Client: The target is a methyltransferase family protein from Actinomycetes.

Target sequence: MKEVDQSRLDAYWSERADAYDSGQRRVQRWDLDREMWTEIWRDVLPSPPAAVLDVGTGTGHVALMLAEAGYRVTGVDSSAGMLDVAARHAGTLATESGRRPHLLLGDAHAPPVAPGSQDAVVCRYLMWTLRDPVTALRAWRGLLRPGGVLALVDSTWFAGGHDESPESFVDTYGPVLSSLPLAEARSIDPTLEAVRAAGFEQVVSRPLHEVLEADRRTGAAPGHRPRLQHLVTARA

Starting binder: MSEPFLFMAFFLMLLTRDEVENVEDEEKKEEMREIWKEYEKEFLDMLAEGNDNEDEYEELFSELMRKLKEVENR

The two are predicted to dock like this:
Amino acid sequence: MKEVDQSRLDAYWSERADAYDSGQRRVQRWDLDREMWTEIWRDVLPSPPAAVLDVGTGTGHVALMLAEAGYRVTGVDSSAGMLDVAARHAGTLATESGRRPHLLLGDAHAPPVAPGSQDAVVCRYLMWTLRDPVTALRAWRGLLRPGGVLALVDSTWFAGGHDESPESFVDTYGPVLSSLPLAEARSIDPTLEAVRAAGFEQVVSRPLHEVLEADRRTGAAPGHRPRLQHLVTARA
Amino acid sequence: MSEPFLFMAFFLMLLTRDEVENVEDEEKKEEMREIWKEYEKEFLDMLAEGNDNEDEYEELFSELMRKLKEVENR
């Protein structure tokens, strides 16, 4: 029995998209981090104007960054409200630069793009939310040209707190997270295994120490907890 | 407050609401819905006020989960 209804998830995100965007814009450090993240992506992606699919594009943060960098970006998300936010941001980028991502409503497990049409597939902060990551990754592999690049960024979001104390934040969340295969991972290794199981080759991960250090230098607020993120890359 | 934490907080509120909707006892489900709505309002109010203290969000969510568990276990 499926414990999470995707239609309910999509509806909730759509209803809260403006609140999420407002919070995101407040906590982002565009002036400090934009160049760093652009370099992280460019180091592993084919050169612009390569075709890039951003899965789980949300408010379009990654898709807009890559479009501004010269990529031909398609962003896919299952929440219409999140895509409405992304479209507003894309309009601003188009006015300022003449560049914008193409935004499509769609399921991460079956993105609505032509097979073999993409030079790269990217996603950020999505893998831990997927109930069937191997099925999704197999679909994405089919959308890539032979030798195309998968690049994803994720972390061990709950591992540090999960095992420390019965009073911890993570003990509270365990029941809610149990249906998410990658959410409670103690390392990036389960994500690497899912990527390999989907048929990708040359699967590697790089700890993003530059992101961690930037976060530590600017995270003065009480309760701020920097987390090491991982860039995972592979070839179709 | 980090951007990944913000995403996690929204997603956890969403997952908790979805679990409430799966509760079979209709009287418990309705009581749990009302609890969830109260805590989501507080969550959104904290965000609107610019509260960046991740510990305070964790405390709010822990209280929510404890209260929901109490109703479900009755």

Consultant: However plausible, the structures and binding effects here are computed, not measured.

Client: Would the binder mutations Leu15Lys and Gly50Trp together disrupt binding?

Consultant: Yes, predicted binding is severely disrupted, with no reliable pose. Leu15, in helix 1, lies against target Val4 and Val176, while loop residue Gly50 grazes target Arg26. Charge on a greasy patch or bulk in the loop could be responsible.

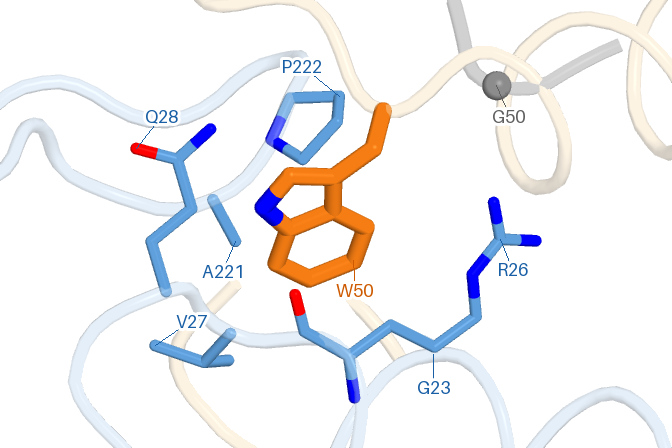
Gly50Trp near target Arg26, Val27 and Pro222, with the old residue gray, the new orange and target residues blue. Here and below, any dashes link polar atoms that lie close in one sampled model; the text counts only contacts that most of the models share.

Client: Would the Leu15Glu variant be preferred over the parent sequence?

Consultant: No, the parent is predicted to bind far better. Glu15 trades the valine contacts for a salt bridge with target Lys2. The pose shifts, and binder Glu3 loses its salt bridge with target Arg124. Both charged replacements suggest that position 15 needs a hydrophobic side chain.

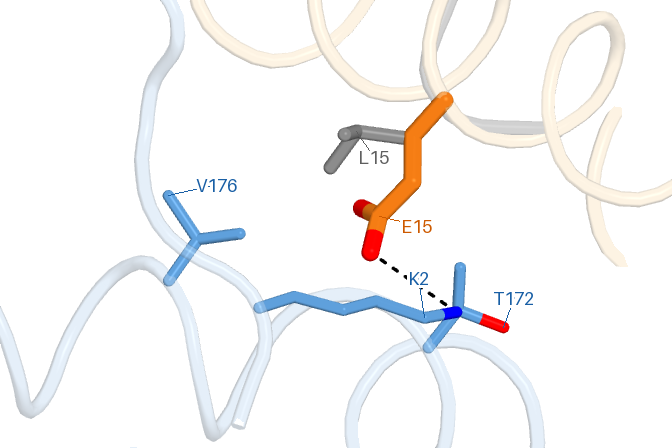
Leu15Glu with target Lys2, Thr172 and Val176, the old binder laid onto the new pose.

Client: Can Phe11Tyr be regarded as beneficial?

Consultant: No, it is predicted to be inconsequential. This helix 1 ring stays against target Trp13, Trp128 and Thr129. Tyrosine gains a hydrogen bond to target Arg131 but loses Leu9 and Leu180, perhaps an even trade.

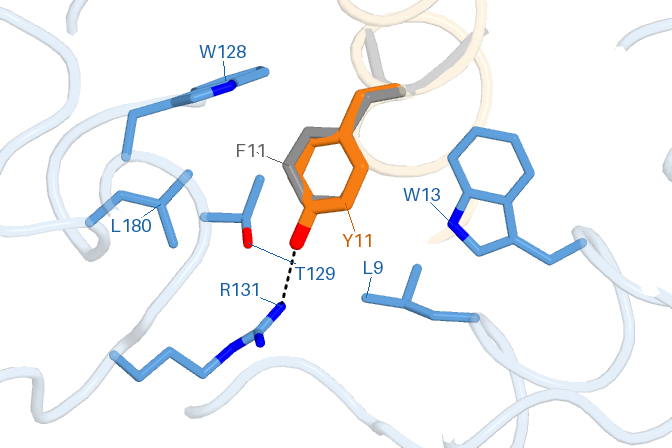
Phe11Tyr among target Leu9, Trp13, Trp128, Thr129, Arg131 and Leu180.

Client: Would Glu40Asp disrupt binding?

Consultant: Yes, modelled binding suffers badly. In helix 2, aspartate keeps glutamate's hydrogen bond to target Tyr12 and salt bridge with Arg16, but no longer rests against the tyrosine. The pose shifts, and binder Glu3 loses target Gln24 and Arg124. The shorter side chain may reach its partners only by displacing the binder.

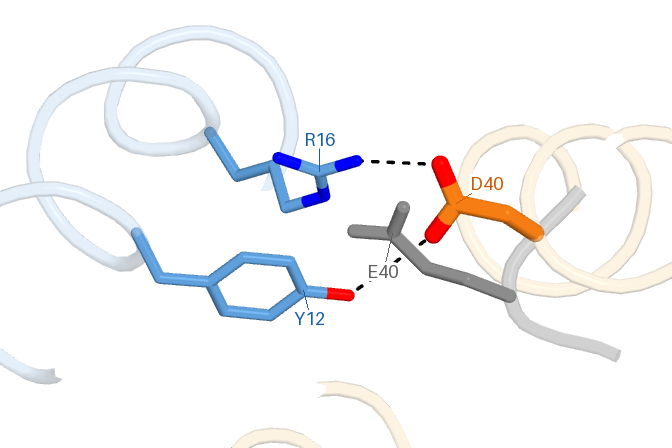
Glu40Asp beside target Tyr12 and Arg16.

Client: Would a variant with Pro4Glu and Asn53Asp be preferred?

Consultant: Yes, it is predicted to bind better and becomes the parent sequence. In helix 1, Glu4 keeps proline's contacts with target Tyr125 and Trp157 and adds a hydrogen bond to Ser155, despite the like charge of nearby Asp154. Loop residue 53 touches target Pro222 either way. The new bond may help, but neither mutation can be credited separately.

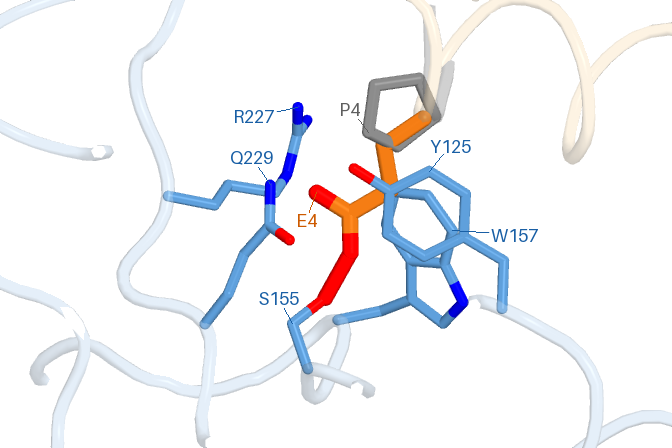
Pro4Glu near target Tyr125, Ser155 and Trp157.

Client: Can Glu40Ala be regarded as beneficial?

Consultant: No, it is predicted to be highly detrimental, leaving no dependable pose. Alanine cannot form Glu40's salt bridge with target Arg16. Taken with the aspartate result, this suggests that both charge and reach matter.

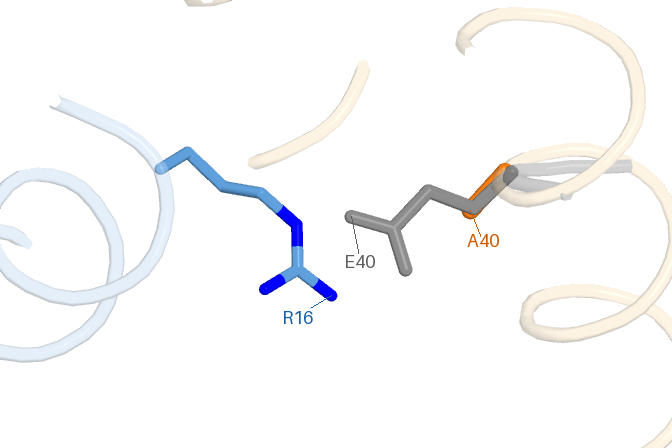
Glu40Ala beside target Arg16, the variant laid onto the earlier design's pose.

Client: Would Leu14Ala disrupt binding?

Consultant: No, it enhances predicted binding and joins the parent sequence. This helix 1 position keeps target Tyr12 and gives up Trp13. Meanwhile, binder Phe11 regains target Leu9, binder Met13 meets target Tyr12, and binder Arg17 forms a salt bridge with target Glu15. The smaller side chain probably lets its neighbours settle closer.

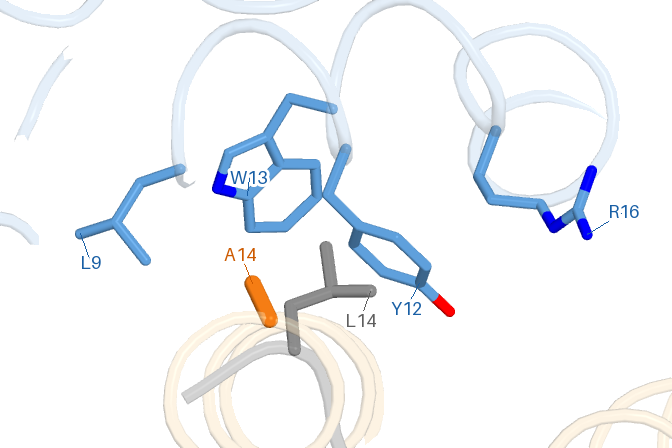
Leu14Ala near target Leu9, Tyr12, Trp13 and Arg16.

Client: Would the Glu19Thr variant be preferred?

Consultant: No, neither it nor the parent is expected to bind better. Glu19, in helix 1, has no steady partner in the parent, and threonine only brushes target Val176, so little seems at stake.

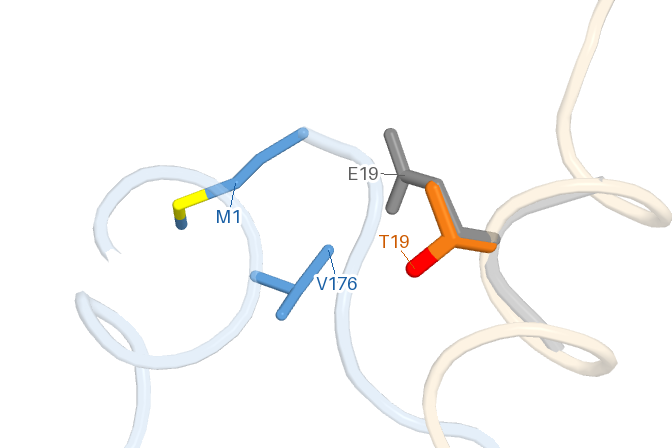
Glu19Thr near target Met1 and Val176.

Client: Can Phe7Met with Asn51Gln be regarded as beneficial?

Consultant: No, the pair is inconsequential in the predictions. In helix 1, Met7 retains target Trp13, Tyr20 and Trp128 while exchanging Thr129 for Tyr125. Flexible, hydrophobic methionine seems able to fill this aromatic pocket. Loop residue 51 only skims target Arg26 in either form.

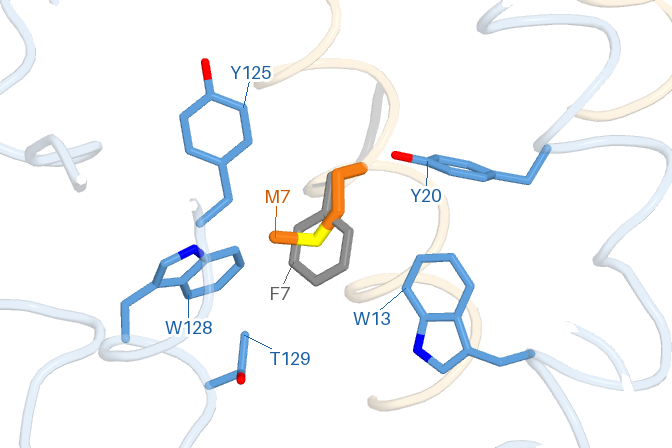
Phe7Met among target Trp13, Tyr20, Tyr125, Trp128 and Thr129.

Client: Would Ser62Ile with Met65Ser disrupt binding?

Consultant: No, predicted binding looks undisturbed. In helix 3, Ser62 hardly reaches target Phe169 and Thr172, whereas isoleucine sits against Ser168 and Phe169. Shortening Met65 loses target Thr172 and Val176 but keeps Tyr173.

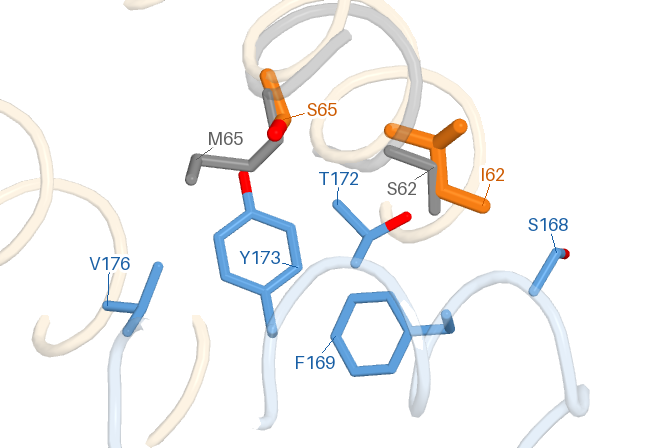
Ser62Ile and Met65Ser near target Ser168, Phe169, Thr172, Tyr173 and Val176.

Client: Would Met65Ser alone be preferred over the parent sequence?

Consultant: No, the two are predicted to bind about equally. Again only target Tyr173 remains in contact. Methionine's extra reach appears dispensable, so Ile62 was probably not masking a loss.

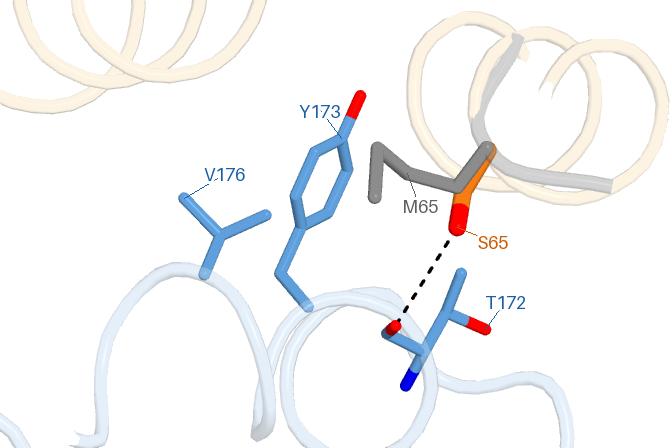
Met65Ser beside target Thr172, Tyr173 and Val176.

Client: Can Met1Leu with Thr16Val be regarded as beneficial?

Consultant: No, the computed effect is negligible. At the binder's tip, either side chain lightly touches target Arg26, Val27 and His224. In helix 1, Thr16 grazes target Tyr173 and Val176, and valine only the latter. Both positions look too peripheral for extra hydrophobicity to pay.

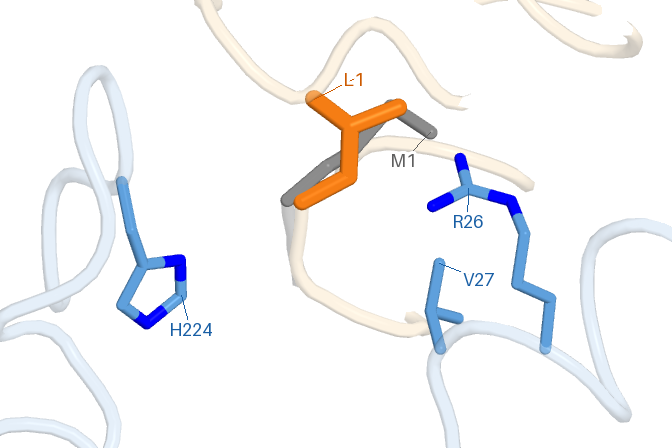
Met1Leu near target Arg26, Val27 and His224.

Client: Would Glu58Lys disrupt binding?

Consultant: No, binding looks undisturbed in the model. This helix 3 residue stays against target Phe169, but loses its salt bridge with Arg225 and brings positive charge near Arg227. The contacts don't explain that tolerance, though the bridge apparently contributes little.

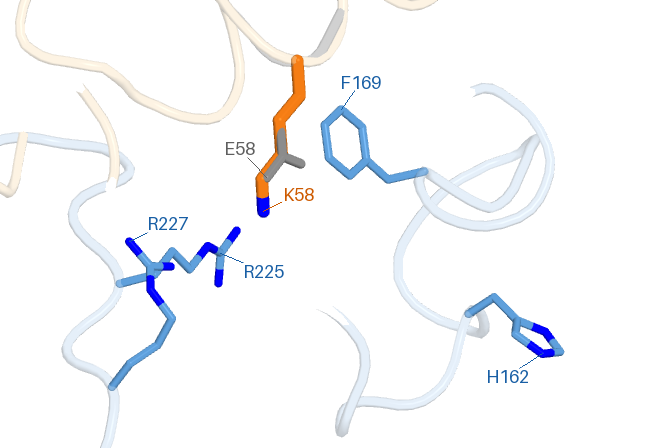
Glu58Lys near target Phe169, Arg225 and Arg227.

Client: Would a variant with Leu44Ile and Glu58Tyr be preferred?

Consultant: No, neither design has a predicted edge. In helix 2, Ile44 touches target Arg16 as leucine does. Tyr58 replaces the salt bridge with a hydrogen bond to target Arg227 and lies against Pro166, Phe169 and Arg225. Elsewhere, binder Phe11 loses target Trp13, which may offset any gain.

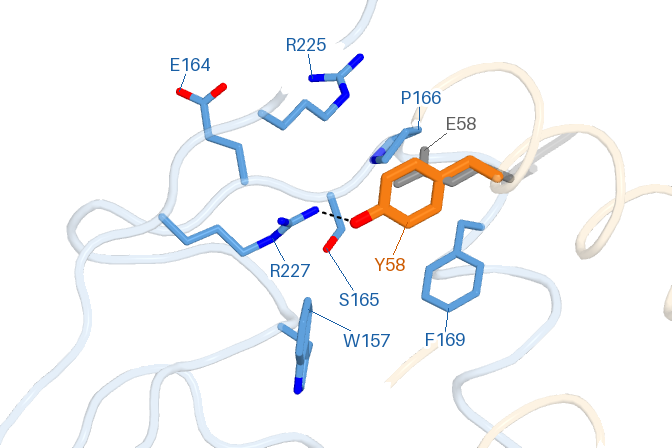
Glu58Tyr near target Pro166, Phe169, Arg225 and Arg227.

Client: Can Ala14Leu with Asp53Ala be regarded as beneficial?

Consultant: No, the pair is predicted to be detrimental. Residue 53 still touches target Pro222. Leu14 regains target Trp13, but the contacts that binder Phe11, Met13 and Arg17 gained with Ala14 disappear. This mirrors Leu14Ala and points to leucine's bulk, although Asp53Ala may contribute.

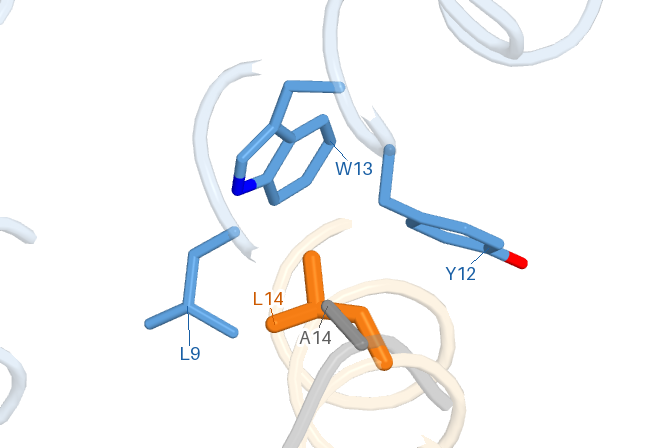
Ala14Leu beside target Leu9, Tyr12 and Trp13.

Client: Which design is best overall?

Consultant: The one carrying Pro4Glu, Leu14Ala and Asn53Asp. It has a confidently modelled interface and is predicted to bind far better than the starting binder.

Final sequence: MSEEFLFMAFFLMALTRDEVENVEDEEKKEEMREIWKEYEKEFLDMLAEGNDDEDEYEELFSELMRKLKEVENR

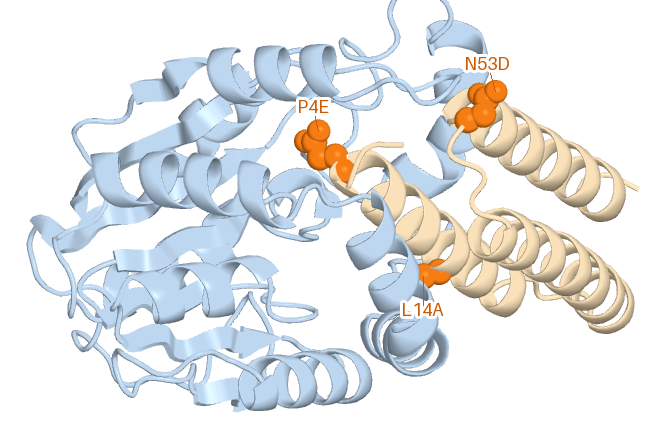
The final complex, with the target pale blue, the binder pale orange and side chains that differ from the start as orange spheres.

Client: What does this target want from a binder?

Consultant: The predictions favor a hydrophobic face on helix 1. Binder Leu6, Phe7, Met8, Phe10, Phe11 and Leu12 cover a largely aromatic target surface including Trp13, Tyr20, Trp128 and Phe169, with methionine tolerated at 7 and tyrosine at 11. Position 14 does better small, and 15 hydrophobic.

Around that face, they favor Glu40 reaching target Arg16, and Glu4 together with Asp53. Binder Glu3 pairs with target Arg124, though its importance is untested. Positions 1, 16, 19, 44, 51, 58, 62 and 65 tolerate the changes tried without benefit. The modelled results argue against charge at 15, leucine's bulk at 14, and shortening Glu40, even when its charge is kept.